# Editing a minibinder against a LuxR-like domain

The target was a LuxR-like transcription factor protein from Paracoccaceae, containing an autoinducer-binding domain.

Target sequence: MGTGNKAQLDAILSELGELCDTGYALALHIRFTRPGLLFRTYAQDWIDHYSEMGMMLRDPVVVWGFHHTGSVLWKDLEDPDGILAEAAQHGIRNGLTCAVGPAGDRSISGFTRSAGPFSPTEIEKMHAITQRLHELSADLIPAQS

Starting binder: NLAEFFKLAKGMSPEELIKFVEKEAEEFKRNAEFLERMFGGSPGSSSAKDQIEWYLNFLKELLKYLLKERQQ

Predicted complex (target, then binder):
Amino acid sequence: MGTGNKAQLDAILSELGELCDTGYALALHIRFTRPGLLFRTYAQDWIDHYSEMGMMLRDPVVVWGFHHTGSVLWKDLEDPDGILAEAAQHGIRNGLTCAVGPAGDRSISGFTRSAGPFSPTEIEKMHAITQRLHELSADLIPAQS
Amino acid sequence: NLAEFFKLAKGMSPEELIKFVEKEAEEFKRNAEFLERMFGGSPGSSSAKDQIEWYLNFLKELLKYLLKERQQ
């Protein structure tokens, strides 16, 4: 098992905390609807609310990530059920989503911060980080998961 | 992906959908203790209990949505 990969993963998760002061979410190696790994640093009241309301089906970030790879700013997504608007009410703003991996093994990230939208250079960095997390975590998920 | 999942689910009876969702829940629960051991100290991690609760709530909404589609 890749114990060195776990340490590198944790270092990246810590770096992301500094880059994303209002939080991030990582759903890594999604099989059907089930993420292999899930990390979330958004405010706990938002995390609890999102889970209690089962927002995943209506979350445009998730829908986009299942249909695309690449990156998209949350401001460029249609939000018909107001999921992203509600996140903004909890201070979760200036979002960026990256999606990597093949359709049957997708990893989807959400990055937010208070300082304004991610620039094109920053988007490229966050996409590369998402790809690296996808690669590092492949050996950390239980066999047959 | 999600689109392929909905295509597969469209061909299932309500009984098959319930069984499929129960299988997904069992798989997630089975792995929860291992994942908690591996990532319990990682930034952004949550307990097995919290992850199971999140996924079960999602599955409840998913099953409700899929069964509503069958009521025509």

All structures and binding outcomes here were predicted by computer, not measured.

## Step 1: Position 42

The binder received arginine in place of Ser42, a loop residue that hydrogen-bonded to target Lys6 and Asp10. The modelled interface deteriorated, so the starting design remained the parent sequence. Arginine formed a salt bridge with target Asp10 and reached Leu13 and Ser14, but binder Pro43 lost target Leu13, suggesting that the longer side chain crowded the loop.

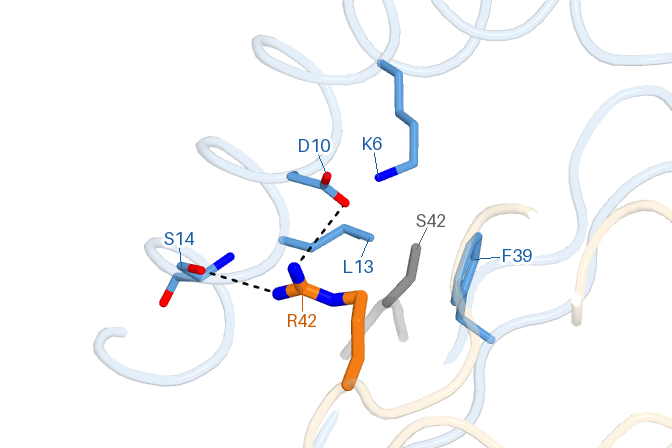
Arginine (orange) in place of Ser42 (gray), with target Lys6, Asp10, Leu13 and Ser14 (blue). Throughout, dashed lines are the polar contacts of just the one model drawn; the description keeps to bonds found in a majority of the models.

## Step 2: Positions 1, 24 and 43

This step put threonine in place of Asn1, tyrosine in place of Glu24 and threonine in place of Pro43. The originals touched target Ala103, Arg34 and Leu13, respectively. The variant scored far below the parent sequence and was dropped. It could not be placed reliably on the target, so losing Glu24's salt bridge was only one possible cause.

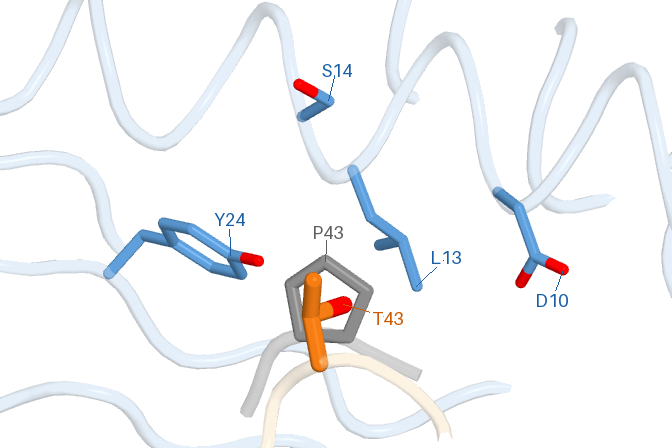
Threonine in place of Pro43, with target Asp10, Leu13, Ser14 and Tyr24.

## Step 3: Positions 28, 42 and 62

The edits were tyrosine in place of Phe28, glutamate in place of Ser42 and valine in place of Leu62, previously against target Arg34, the Lys6/Asp10 pair and Leu57, respectively. The modelled interface deteriorated sharply, and none was kept. Glutamate paired with target Lys6 but approached the negatively charged Asp10, so repulsion may have contributed.

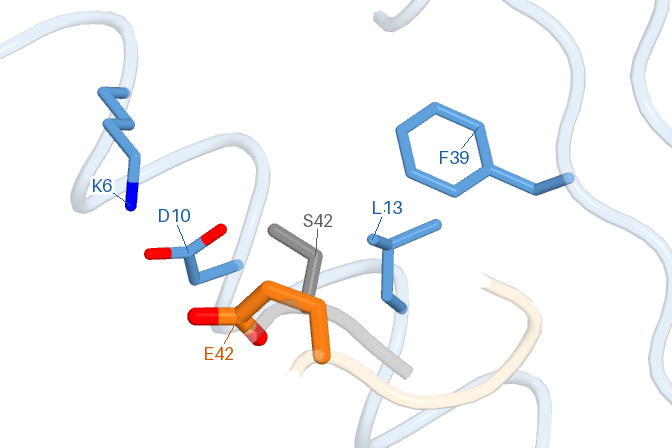
Glutamate in place of Ser42, with target Lys6 and Asp10.

## Step 4: Positions 1, 46 and 54

The binder took serine in place of Asn1, lysine in place of Ser46 and phenylalanine in place of Trp54. Asn1 had touched target Ala103, Ser46 had grazed target Arg40, and Trp54, in helix 3, had covered target Pro35, Leu38, Ser51 and Met56. The result scored above the parent sequence and replaced it.

Lys46 lay along target Arg40 and hydrogen-bonded to Gln44, while Phe54 met target Leu38, Arg40, Tyr50 and Ser51. Binder Gln51 also gained a hydrogen bond to target Arg40. A closer fit around that arginine may have helped, though no single edit could be credited.

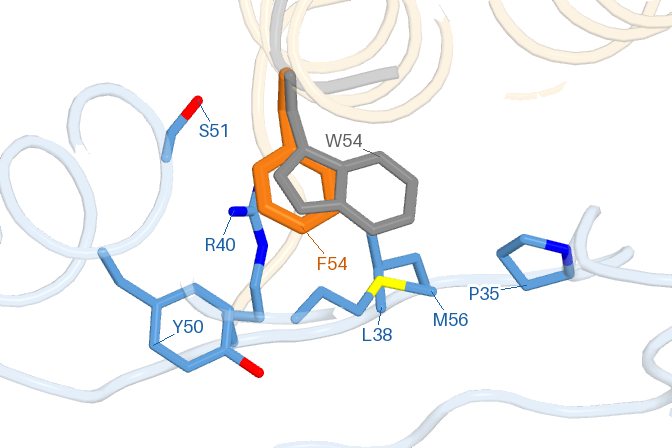
Phenylalanine in place of Trp54, with target Leu38, Arg40, Tyr50 and Ser51.

## Step 5: Positions 5, 27 and 28

Next came valine in place of Phe5, tyrosine in place of Glu27 and valine in place of Phe28. Phe5 had contacted target Phe32 and Thr33; the others had flanked target Arg34 and reached Ser145 and Pro35, respectively. The variant scored below the parent sequence and was discarded. The new residues retained only target Phe32 and Arg34, perhaps partly because valine covers less surface than an aromatic ring.

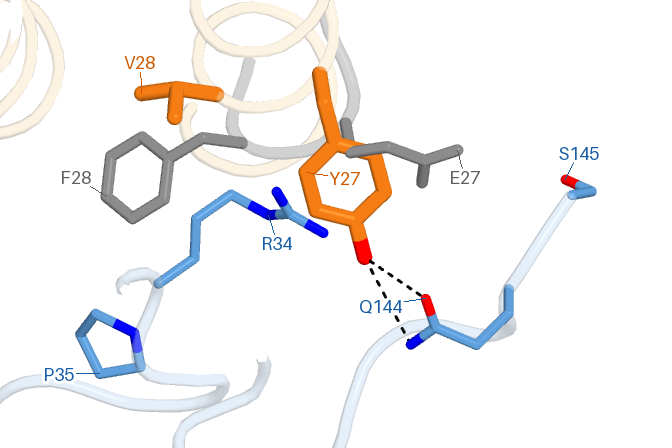
Tyrosine in place of Glu27 and valine in place of Phe28, with target Arg34, Pro35 and Ser145.

## Step 6: Position 2

Helix 1 received tyrosine in place of Leu2, which had rested against target Val63 and Phe66. The modelled interface improved, and the edit was carried forward. Tyrosine spanned target Thr33 and Phe66; a ring bearing a hydroxyl plausibly suited this partly polar, partly aromatic patch.

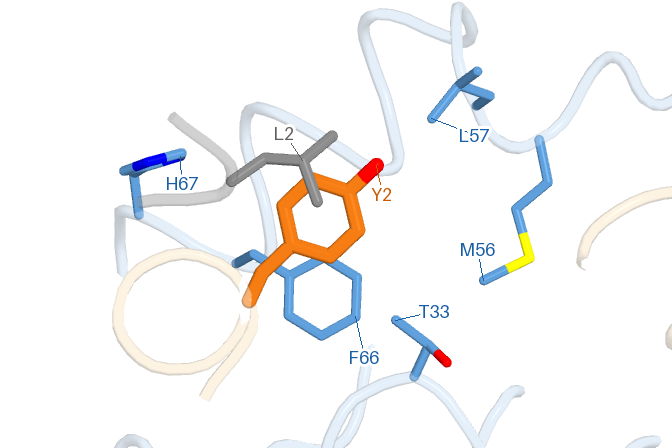
Tyrosine in place of Leu2, with target Thr33 and Phe66 and the old binder overlaid on the new pose.

## Step 7: Position 39

This step put isoleucine in place of Phe39, whose ring extended from helix 2 among target Lys6, Leu9, Leu37, Phe39 and Leu140. It scored below the parent sequence and was set aside. Isoleucine reached only target Lys6 and Phe39, its short, beta-branched shape probably fitting this largely hydrophobic pocket poorly.

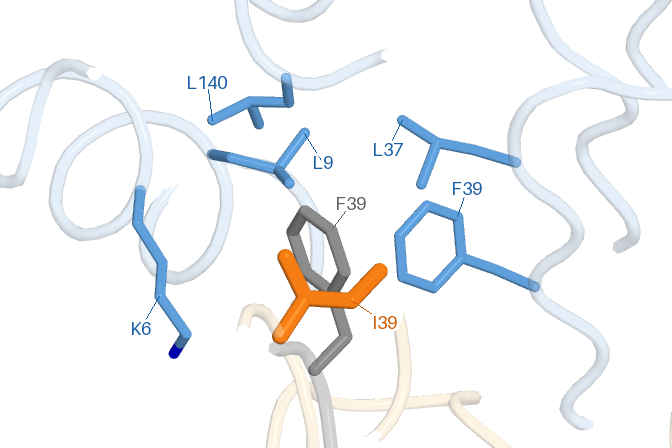
Isoleucine in place of binder Phe39, with target Lys6, Leu9, Leu37, Phe39 and Leu140.

## Step 8: Position 46

The loop took histidine in place of Lys46, which had contacted target Arg40 and Gln44. The modelled interface held about level, and lysine stayed. Histidine lost target Gln44 but touched Ile47 and hydrogen-bonded to the Arg40 backbone, apparently an even trade.

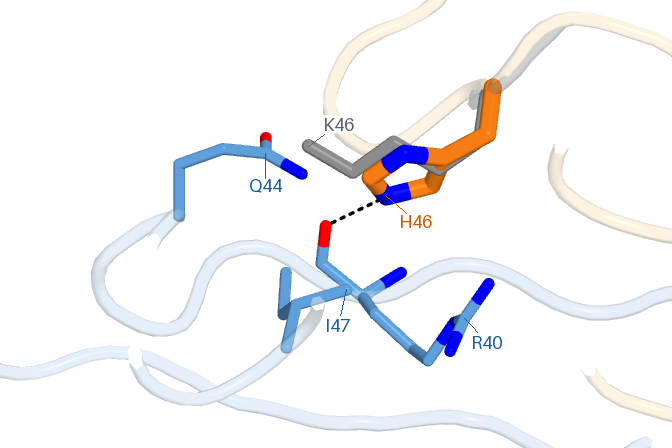
Histidine in place of Lys46, with target Arg40, Gln44 and Ile47.

## Step 9: Positions 2, 39 and 58

The edits were asparagine in place of Tyr2, leucine in place of Phe39 and tyrosine in place of Phe58. Tyr2 had touched target Thr33 and Phe66, binder Phe39 its pocket, and Phe58 target Thr33, Met56 and Leu57. The variant roughly tied with the parent sequence, which was retained.

Tyr58 preserved its predecessor's contacts, Asn2 lost target Thr33, and Leu39 shed the same partners as isoleucine had. Small gains elsewhere may have compensated, but the contacts did not clearly explain the tie.

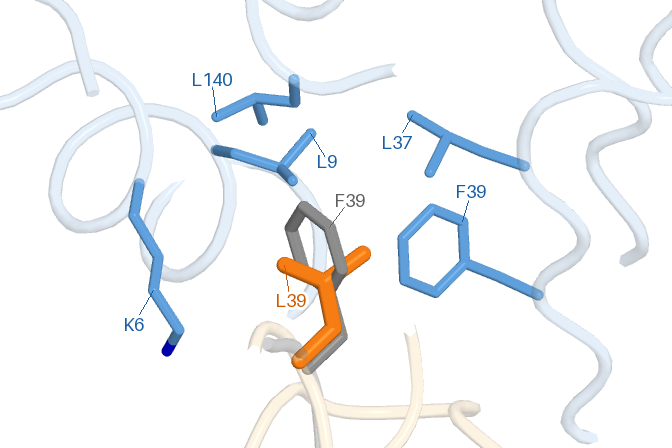
Leucine in place of binder Phe39, with target Lys6, Leu9, Leu37, Phe39 and Leu140.

## Step 10: Positions 39, 51 and 55

This step combined leucine in place of Phe39, the binder's pocket residue, with lysine in place of Gln51 and glutamine in place of Tyr55. Gln51 had hydrogen-bonded to target Leu38 and Arg40; Tyr55 had engaged target Thr33 and Arg34. Scoring far below the parent sequence, the variant was dropped. No dependable binding arrangement emerged. Leucine had been tolerated in step 9, casting suspicion on the lost tyrosine or the positive charge near target Arg40.

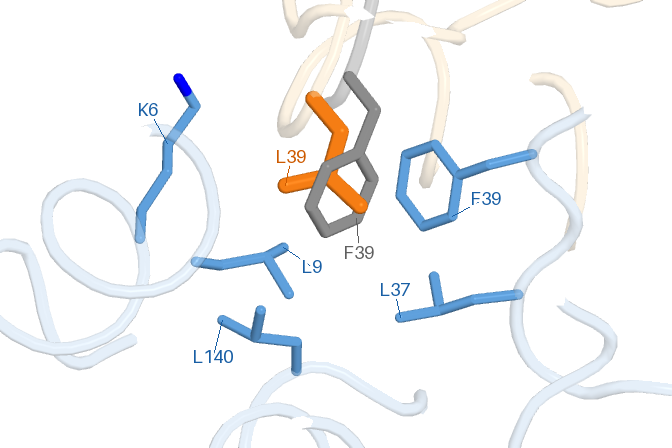
Leucine in place of binder Phe39, shown with target Leu9, Leu37, Phe39 and Leu140.

## Step 11: Position 31

Helix 2 received glutamate in place of Asn31, which had only brushed target Arg34, Pro35 and Pro142. The modelled interface was essentially no better or worse, so asparagine remained. Glutamate formed salt bridges with target Arg31 and Arg34, but the cost of stripping water from the charges may have cancelled the gain.

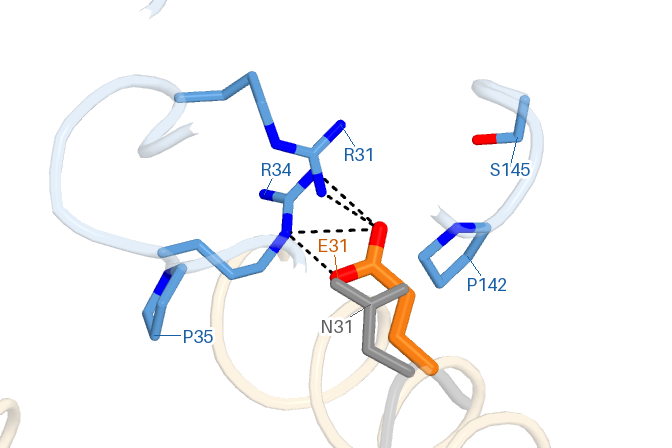
Glutamate in place of Asn31, with target Arg31, Arg34 and Pro142.

## Step 12: Positions 34, 44 and 58

The binder took leucine in place of Phe34, aspartate in place of Gly44 and alanine in place of Phe58. Phe34 had touched target Pro142, Gly44 the backbone of target Arg40, and Phe58 target Thr33, Met56 and Leu57. The modelled interface deteriorated severely, and the parent sequence stood. The binder's placement was uncertain; lost aromatic packing and a strained loop were both plausible causes.

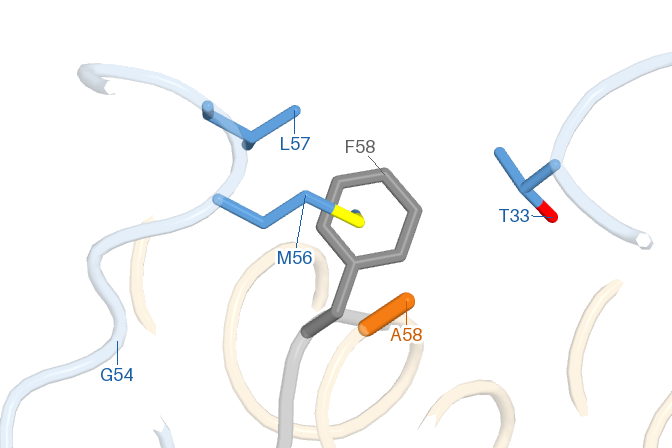
Alanine in place of Phe58, with target Thr33, Met56 and Leu57.

## Step 13: Position 43

The sole edit was threonine in place of Pro43, a loop residue against target Leu13. It scored below the parent sequence and was not kept. Threonine still touched that leucine, but hydrogen bonds vanished between binder Ser42 and target Asp10, and between binder Gly44 and target Arg40. Proline's rigidity had probably positioned its neighbours.

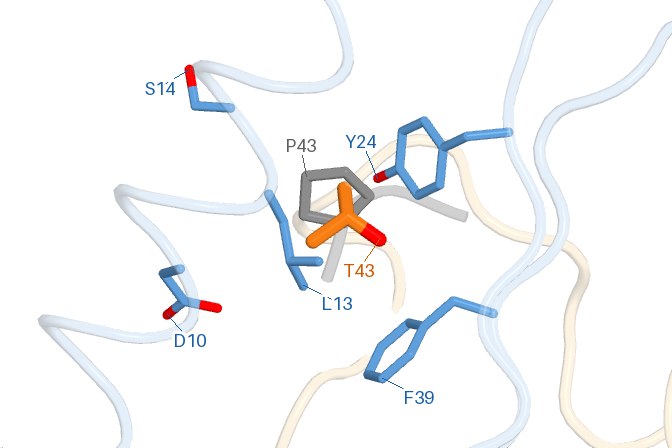
Threonine in place of Pro43, with target Asp10, Leu13 and Phe39.

## Step 14: Position 44

The loop received tryptophan in place of Gly44, whose backbone hydrogen-bonded to that of target Arg40. The modelled interface deteriorated, so glycine stayed. Tryptophan kept that bond and reached target Asp10, Leu13, Ser14 and Phe39, but binder Ser42 and Pro43 lost their holds on target Asp10 and Leu13. The ring seemingly displaced its neighbours.

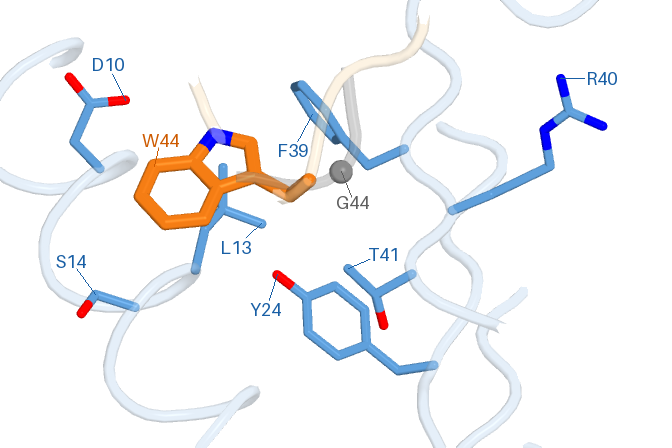
Tryptophan in place of Gly44, with target Asp10, Leu13, Phe39 and Arg40.

## Step 15: Positions 2, 27 and 55

This step put valine in place of Tyr2, tryptophan in place of Glu27 and glutamine in place of Tyr55. Both tyrosines had contacted target Thr33, while Glu27 and Tyr55 had leaned on target Arg34. The variant fell far below the parent sequence and was discarded. Val2 kept only target Phe66, Trp27 stayed against target Arg34, and Gln55 hardly reached the target. As in step 10, losing Tyr55 was a likely but unisolated cause.

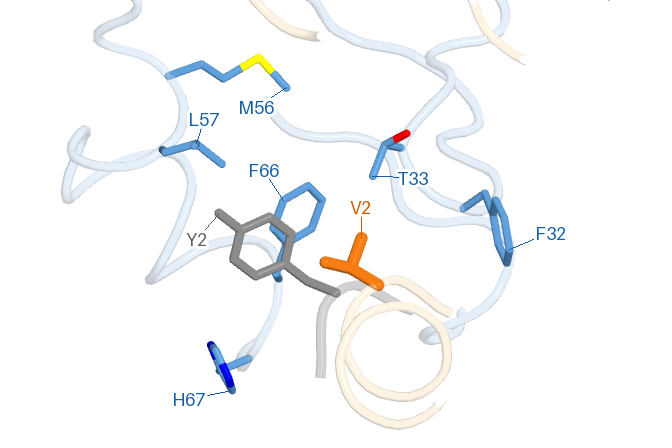
Valine in place of Tyr2, with target Thr33 and Phe66.

## Step 16: Position 44

Next came glutamine in place of Gly44, the backbone partner of target Arg40. The modelled interface deteriorated greatly, and the edit was dropped. Glutamine touched target Leu13 and Thr41, but the backbone bond disappeared and neighbouring loop contacts were again lost. The loop probably depended on glycine's small size or backbone freedom.

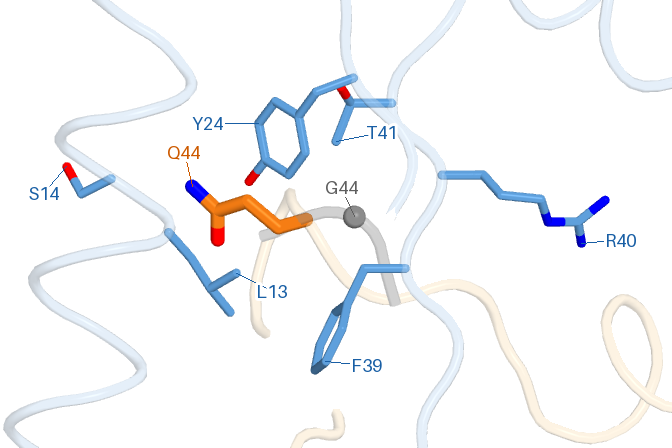
Glutamine in place of Gly44, with target Leu13, Arg40 and Thr41.

## Step 17: Positions 24, 28 and 51

The edits were methionine in place of Glu24, leucine in place of Phe28 and methionine in place of Gln51. The first two had engaged target Arg34, and Gln51 target Leu38 and Arg40. The design scored far below the parent sequence, which stayed. Met24 and Leu28 made no lasting contact, while Met51 traded hydrogen bonds for packing against target Pro35 and Leu37. These nonpolar replacements apparently served the target's arginines poorly.

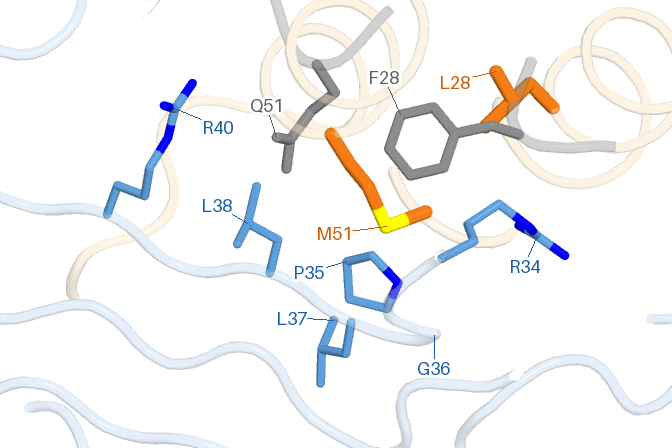
Methionine in place of Gln51 and leucine in place of Phe28, with target Arg34, Pro35, Leu37 and Arg40.

## Step 18: Position 51

Helix 3 took asparagine in place of Gln51, which had hydrogen-bonded to target Arg40 and the Leu38 backbone. The modelled interface improved, and the edit was kept. Asparagine retained only the Arg40 bond, while binder Leu35 gained contact with target Leu38 and Phe39. The shorter amide may have let helix 2 settle closer.

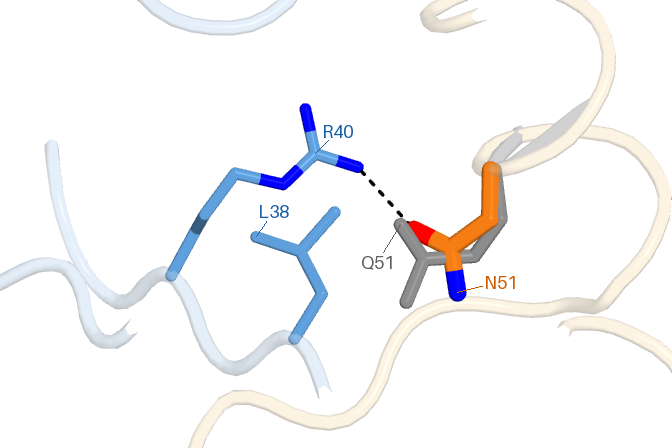
Asparagine in place of Gln51, with target Leu38 and Arg40.

## What the predictions favored

The best design carried the edits from steps 4, 6 and 18 and scored far above the start, with a confidently predicted interface.

Final binder: SYAEFFKLAKGMSPEELIKFVEKEAEEFKRNAEFLERMFGGSPGSKSAKDNIEFYLNFLKELLKYLLKERQQ

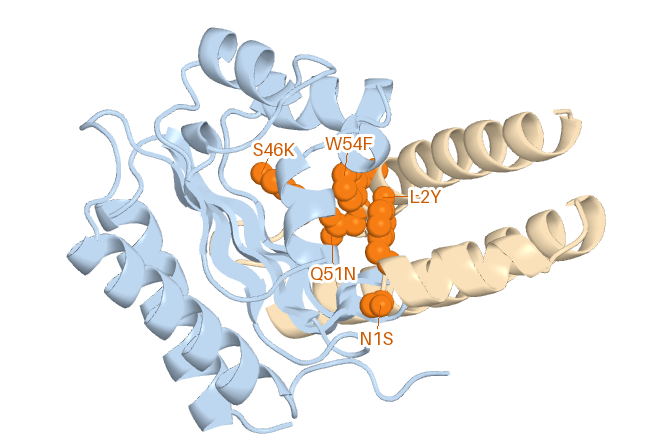
The final complex, with the target pale blue, the binder pale orange and side chains that differ from the start as orange spheres.

The predictions favored binder aromatics across all three helices: Tyr2 against target Thr33 and Phe66, Phe39 in the hydrophobic pocket and, on evidence from combined edits only, Phe28, Phe54, Tyr55 and a ring at position 58. Target Arg34 was paired with acidic Glu24, and target Arg40 with a short amide at binder position 51 and lysine or histidine at 46.

In the binder's loop, the predictions favored small, polar Ser42, rigid Pro43 and Gly44, bonded backbone to backbone with target Arg40. They argued against enlarging positions 42 or 44, and generally against shrinking the aromatics to non-aromatic side chains. Extra contacts, even salt bridges, did not guarantee better predicted binding, especially when neighbours lost theirs.